# Tuning a nanobody against a HigB family toxin

The target is a HigB family toxin from a type II toxin-antitoxin system of an unclassified Caldilineaceae bacterium. The binding site spans several strands, with their neighboring loops and helices near both ends of the chain.

Target sequence: MDLINEPIIDRAKRKHADARDWLTNWCHEVRSSSWENPDAVRNLFPRASILPDNRVVFRVKGNRYRLIVHIDYRKGIVVAVFFGTHAEYDEFNAREA

Starting nanobody: QVQLVESGGGLVQAGGSLRLSCAASGFTVSGAFMAWYRQAPGKEREWVAAIADDGITTKYADSVKGRFTISRDNAKNTVYLQMNSLKPEDTAVYYCYVARLRQYWGQGTQVTVSA

Structure prediction before any mutation:
Amino acid sequence: MDLINEPIIDRAKRKHADARDWLTNWCHEVRSSSWENPDAVRNLFPRASILPDNRVVFRVKGNRYRLIVHIDYRKGIVVAVFFGTHAEYDEFNAREA
Amino acid sequence: QVQLVESGGGLVQAGGSLRLSCAASGFTVSGAFMAWYRQAPGKEREWVAAIADDGITTKYADSVKGRFTISRDNAKNTVYLQMNSLKPEDTAVYYCYVARLRQYWGQGTQVTVSA
């Protein structure tokens, strides 16, 4: 997959040291994978939430953080749109509702 | 309500230039990931250029590298695509795109490059 908007990931690694290794591995898995459908994502990340409009929510460090992406399975594109704590995600989600 | 309105398309000769604009409303372009896509007749929509939420980090499809430049003007709440050295194969409808919690598309602007 082609990972886009990497600065959000880079900032998350700097701000949240406990998520750094997970995010590094996640970026490696994204770049080395060819996810053709949501099942391919859940095979690697069983706790990922598959939502409408090609939105996927990854759970980071148990329930501590959320990573939100949009995936274009046909073009092989992953767009990172949010990283934060559960409380920050609730605020972000409410602003978009 | 998020809205994206593209403008600046038109007919241009090969080798020419155009600047596309995407005026955003319902959110601020500062802190948003934005991109340009295009769709040629009979083809699937393809990614062209992207600007990260920092407004600095950019990425381009190989077919447009060195010819196209994406930029952002926060004061005007607008994203631009400067297209130089245009080729007939650049002929397409160009769409502005924003990815937040949801994804939003503009209605598109037609670019036609004549030989």

Numbering is sequential along each chain and follows no antibody scheme. All structures and binding effects here, however plausible, were computed rather than measured. Each candidate was made from, and compared with, the parent sequence, meaning the best design up to that point.

## 1. Ala99Tyr

Ala99, in the nanobody's CDR3, only grazed the target's His70, Val79 and Val81. There was reason to expect that Ala99Tyr would make binding much weaker. The candidate could not be placed reliably on the target, perhaps because the ring needed more room than this spot offered.

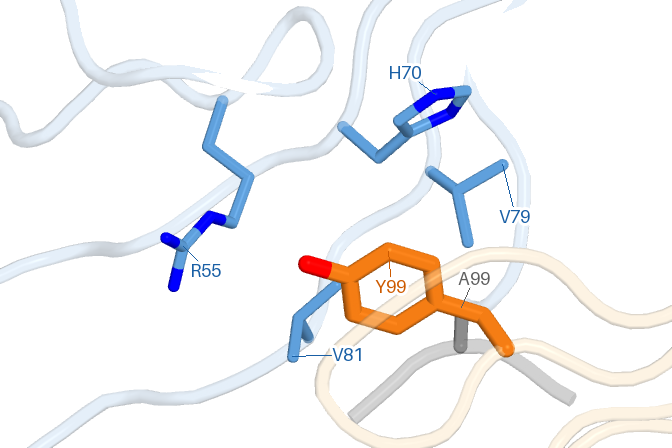
Ala99Tyr near the target's Arg55, His70, Val79 and Val81, with the old side chain gray, the new one orange and target residues blue. Only one of the repeated predictions is pictured each time, with dashes for its possible hydrogen bonds; a bond that most other predictions lack is treated as absent in the text.

## 2. Ser30Gly

The binder was altered at CDR1's Ser30, which had no lasting target contact. Its predicted grip stayed about as it was. Glycine made no steady contact either, and the parent sequence was kept.

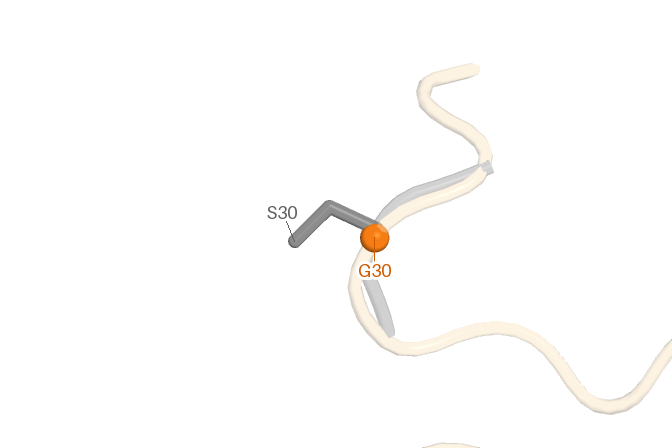
Ser30Gly, with no target residue close enough to be drawn.

## 3. Phe33Tyr + Arg100Glu

Phe33 in CDR1 rested against the target's Ile4, Asn5 and Val79. Arg100 in CDR3 formed a salt bridge with the target's Glu96 and a backbone hydrogen bond to its His70. What the pair produced was far weaker predicted binding, with no dependable pose. An acid facing Glu96 was a plausible cause, though the tyrosine may have contributed.

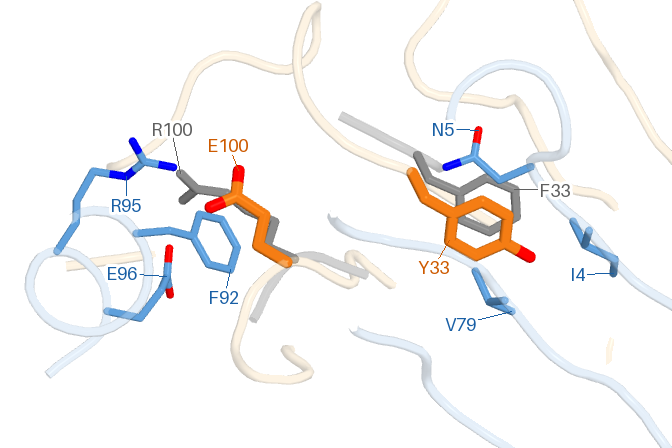
Phe33Tyr + Arg100Glu near the target's Ile4, Asn5, Val79, Phe92, Arg95 and Glu96.

## 4. Val29Phe + Arg100Ala

Val29 in CDR1 had no steady partner on the target, whereas Arg100 paired with its Glu96. The computed outcome for engagement was a loss, and the binding geometry was uncertain. Alanine could not form the salt bridge, but phenylalanine might also have disturbed CDR1.

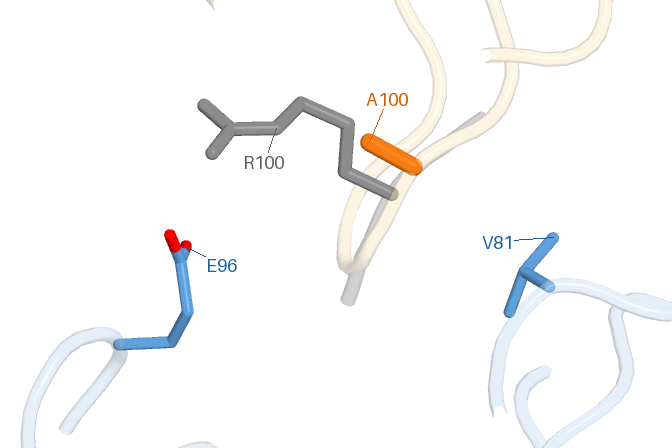
Arg100Ala near the target's Val81 and Glu96.

## 5. Ala99Tyr + Arg100Asn

This candidate replaced both the alanine skimming the target's His70, Val79 and Val81 and the arginine bridging to its Glu96. When it was modeled, the complex was greatly destabilized, and no convincing arrangement emerged. Ala99Tyr had done as much alone, so the asparagine's share remained unknown.

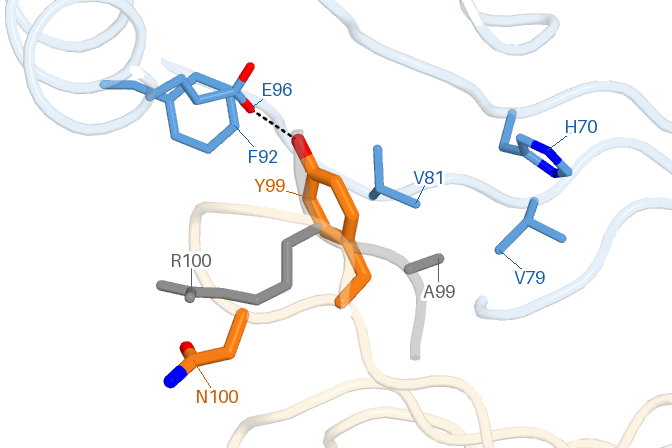
Ala99Tyr + Arg100Asn near the target's His70, Val79, Val81, Phe92 and Glu96.

## 6. Ala52Phe + Gln103Glu

Ala52 in CDR2 lay against the target's Pro7, while Gln103 in CDR3 hydrogen-bonded to the target's His70 and Asp53 backbone. In the mutant, predicted binding was sharply diminished, without a trustworthy pose. Phenylalanine may have crowded Pro7, or glutamate, lacking the amide's hydrogen-bond donor, may have suited the acidic loop poorly.

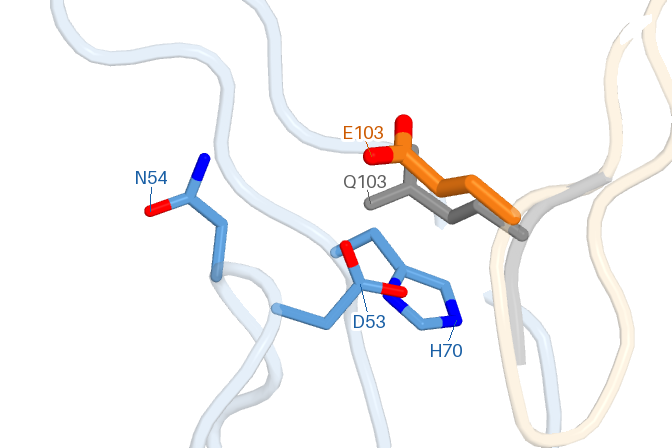
Gln103Glu laid onto the parent's pose, near the target's Asp53, Asn54 and His70.

## 7. Arg102Trp

Arg102 in CDR3 sat close to a like charge, the target's Arg55. There was reason to expect that Arg102Trp would make binding much stronger. The indole settled against the target's Asp53, and the binder's Gln103 gained packing and a backbone hydrogen bond to that same residue. Better packing, perhaps helped by relief of repulsion, was the likely reason. This became the parent sequence.

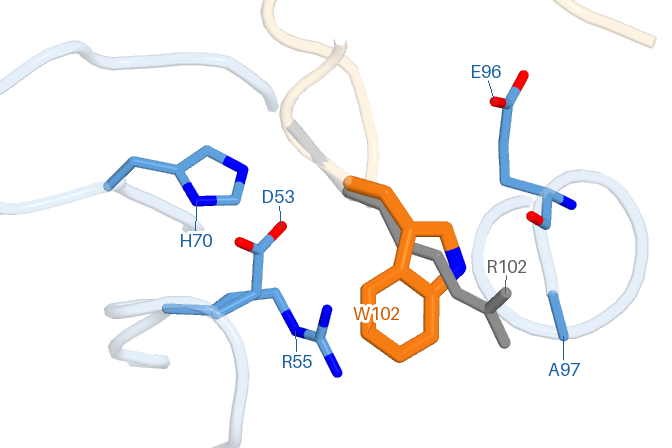
Arg102Trp near the target's Asp53, Arg55, His70, Glu96 and Ala97.

## 8. Arg100Tyr

The binder was altered only at Arg100, the partner of the target's Glu96 and His70. Its predicted grip was thereby greatly loosened, and its placement became unreliable. This mutation isolated the arginine's value, which probably lay in its long reach and positive charge.

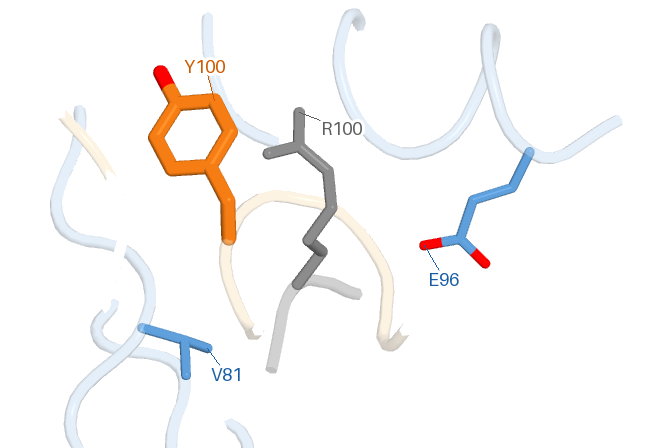
Arg100Tyr near the target's Val81 and Glu96.

## 9. Phe33Trp

Phe33 covered the target's Ile4, Asn5 and Val79. What Phe33Trp produced was much weaker computed binding. Tryptophan touched the same residues, but the backbone hydrogen bond from the binder's Asp53 to the target's Asn5 disappeared. The larger ring may have propped CDR2 away.

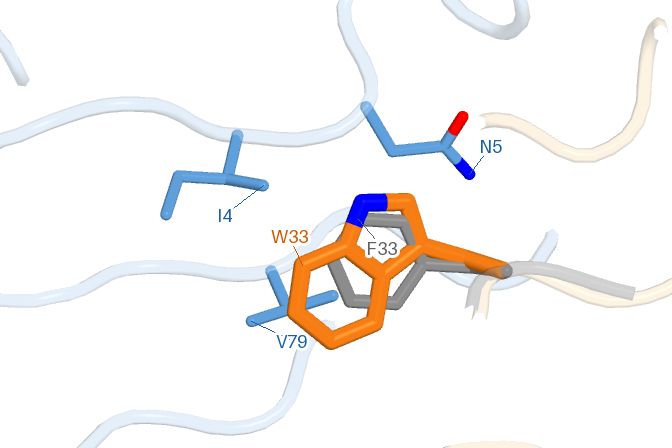
Phe33Trp near the target's Ile4, Asn5 and Val79.

## 10. Ala99Leu + Arg100Asp

Ala99 brushed the target's His70, Val79 and Val81, and Arg100 engaged its Glu96. The predicted outcome of mutating both was a large loss, with no well-defined complex. Either added bulk at 99 or an acid facing Glu96 could have been responsible.

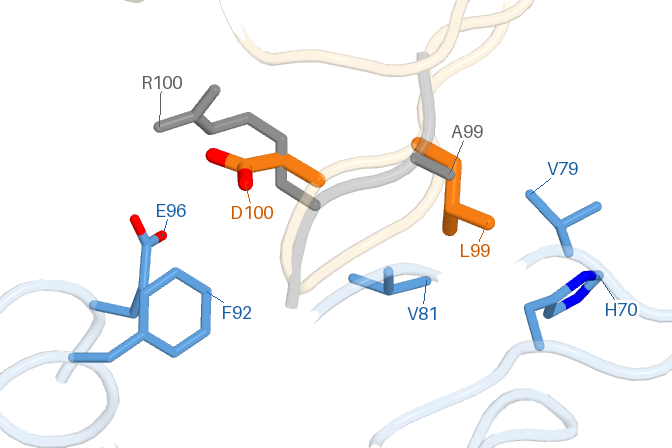
Ala99Leu + Arg100Asp near the target's His70, Val79, Val81, Phe92 and Glu96.

## 11. Phe33Leu + Ala52Arg

Phe33 met the target's Ile4, Asn5 and Val79, and Ala52 met its Pro7. When the double mutation was modeled, the complex was strongly destabilized and the pose doubtful. A long arginine beside Pro7 seemed a likely obstacle, but leucine was never tested separately.

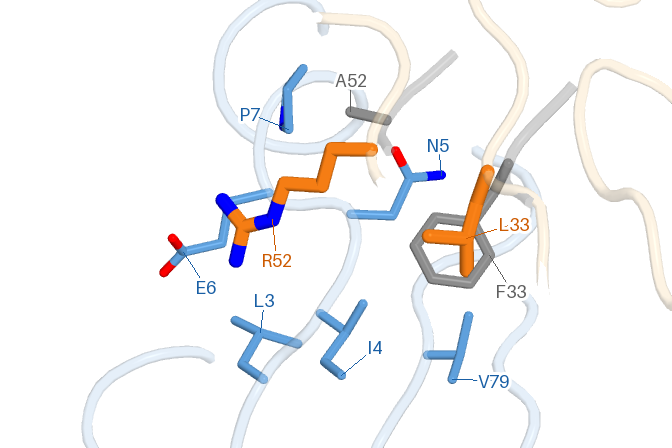
Phe33Leu + Ala52Arg near the target's Leu3 through Pro7 and Val79.

## 12. Trp102Glu

Trp102 leaned on the target's Asp53. In the mutant, predicted binding was greatly diminished. Glutamate formed a salt bridge with the target's Arg55 but also approached the like charge of its Asp53. The binder's Gln103 lost its packing and backbone hydrogen bond to that aspartate, while regaining a hydrogen bond to the target's His70. Between opposite charges, a neutral ring apparently served better than an acid.

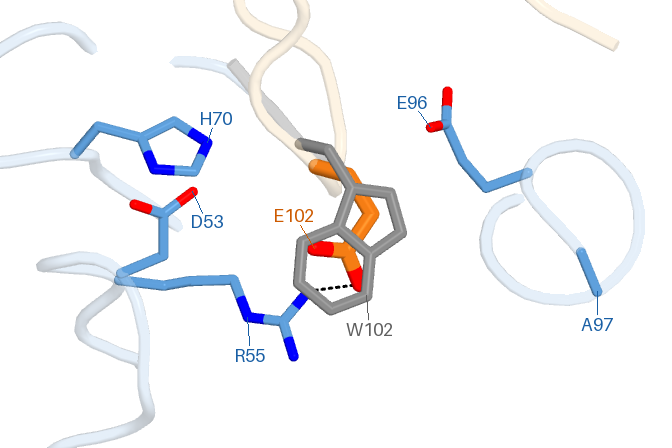
Trp102Glu near the target's Asp53, Arg55, His70, Glu96 and Ala97.

## 13. Leu101Met

Leu101 in CDR3 nestled among the target's Arg55, Phe92, Asn93 and Glu96, its backbone hydrogen-bonding to Arg55 and His70. There was reason to expect that Leu101Met would make binding far weaker. Methionine kept all these contacts, and the binder's Trp102 even gained packing against Arg55, so the contacts did not explain the result. Branched, less flexible leucine may simply have fitted better.

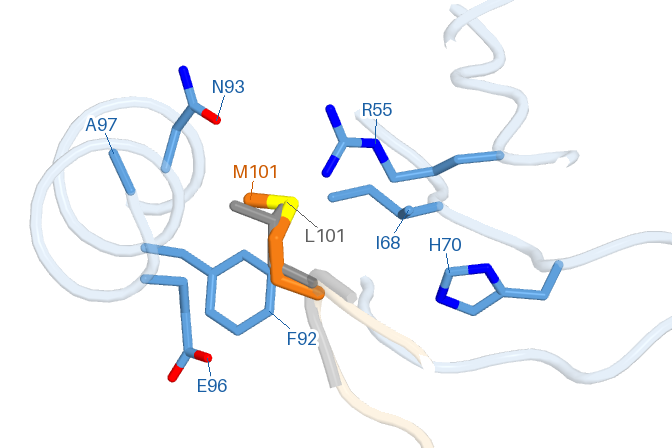
Leu101Met near the target's Arg55, Ile68, His70, Phe92, Asn93, Glu96 and Ala97.

## 14. Val29Ile + Phe33Val

The binder was altered at Val29, which had no steady target contact, and at Phe33, which lay over the target's Ile4, Asn5 and Val79. Its predicted grip was thereby tightened.

Ile29 made no steady contact, and Val33 kept Asn5 and Val79. The binder's Ala50 now reached Ile4, while its Ala52 and Asp53 closed onto Asn5. The binder's Lys59 lost a salt bridge to the target's Asp2, and its Leu101 lost contact with the target's Asn93. A smaller residue at 33 may have let CDR2 approach, although neither mutation was isolated. Both were carried forward.

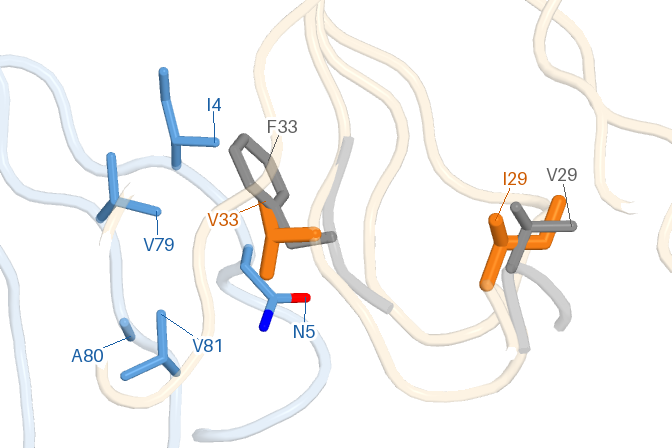
Val29Ile + Phe33Val near the target's Ile4, Asn5, Val79, Ala80 and Val81.

## 15. Ala99Phe

Ala99 still made only glancing contact with the target's His70, Val79 and Val81. What Ala99Phe produced was far weaker modeled binding. The ring pressed against His70 and Val79, but the binder's Leu101 lost its backbone hydrogen bond to His70 and its packing against the target's Arg55. The framework's Glu44 also lost its salt bridge to the target's Lys75. The extra bulk probably wedged the partners apart.

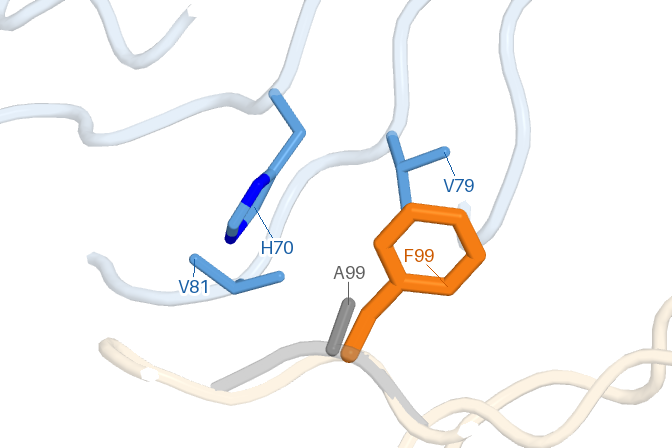
Ala99Phe near the target's His70, Val79 and Val81.

## 16. Ala32Lys

Ala32 in CDR1 had no persistent contact with the target. The predicted outcome of Ala32Lys for engagement was an improvement. Lysine found no steady partner either, so direct contacts offered no explanation. The mutation joined the parent sequence.

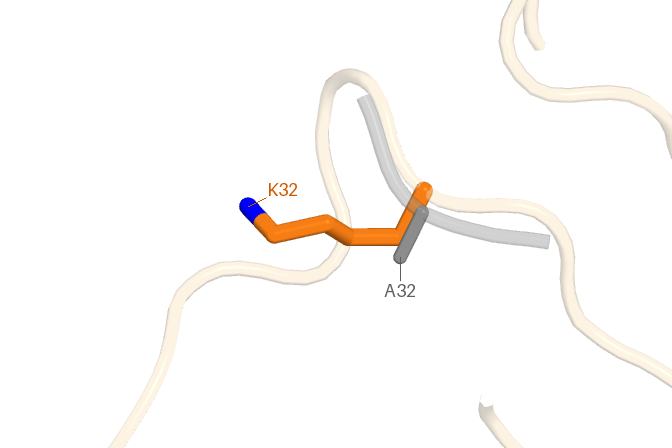
Ala32Lys, with no target residue close enough to be drawn.

## 17. Trp102Arg

This mutation restored the original arginine where Trp102 rested on the target's Asp53. When it was modeled, the complex was destabilized. Arginine only skimmed the target's Asp53, Arg55 and His70, and the binder's Gln103 lost its packing against that aspartate. This again suggested that the ring's packing mattered, and tryptophan stayed.

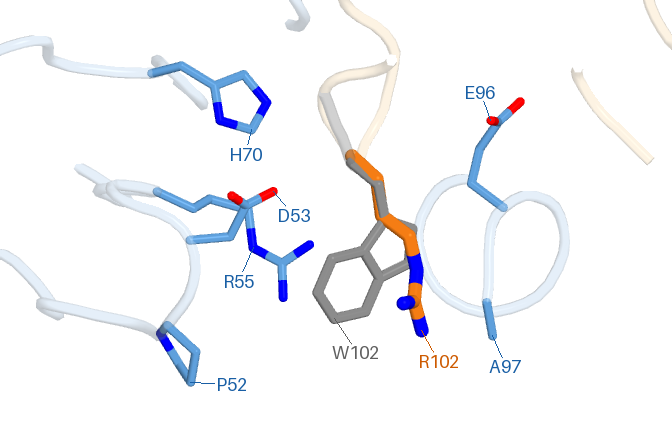
Trp102Arg near the target's Pro52, Asp53, Arg55, His70, Glu96 and Ala97.

## What the target wants from a binder

The best design was candidate 16, carrying Val29Ile + Ala32Lys + Phe33Val + Arg102Trp. It was predicted to bind far better than the starting nanobody, with a confidently modeled interface.

Final sequence: QVQLVESGGGLVQAGGSLRLSCAASGFTISGKVMAWYRQAPGKEREWVAAIADDGITTKYADSVKGRFTISRDNAKNTVYLQMNSLKPEDTAVYYCYVARLWQYWGQGTQVTVSA

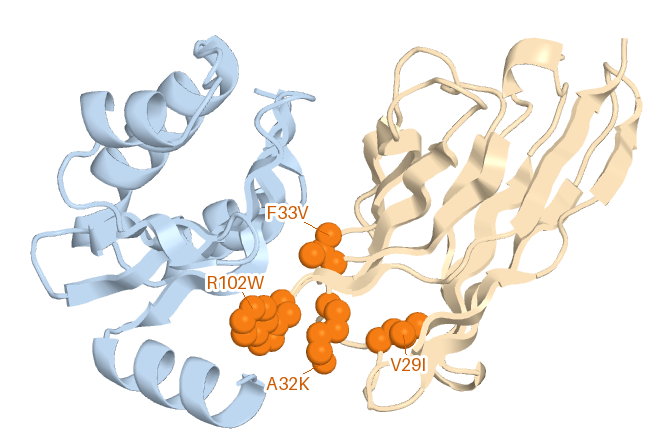
The final complex, with the target pale blue, the binder pale orange and side chains that differ from the start as orange spheres.

The predictions favor a CDR3 with small alanine at 99, arginine at 100 reaching the target's Glu96, and leucine at 101 against its Arg55 and Phe92. Backbone hydrogen bonds to the target's Arg55 and His70 anchor this stretch. Beside the target's Asp53 they favor tryptophan at 102, supported by the hydrogen-bonding amide of Gln103.

Near the target's N-terminus, the predictions favor compact residues, with valine at 33 against Asn5 and Val79 and alanine at 52 against Pro7, though the evidence for both came mainly from paired mutations. Ile29 and Lys32 belong in the best design without any steady contact to explain them. The binder's Asp53, Glu44 and Trp47 were never varied, but in the model they supply, respectively, a salt bridge to the target's Arg11, salt bridges to its Arg74 and Lys75, and packing against its Ile4 and Ile77.

The predictions argue against bulky residues at 99, tryptophan at 33, replacing Arg100, methionine at 101, and either charge at 102. Enlarging position 52 and making 103 acidic are also suspect, although neither was tested alone.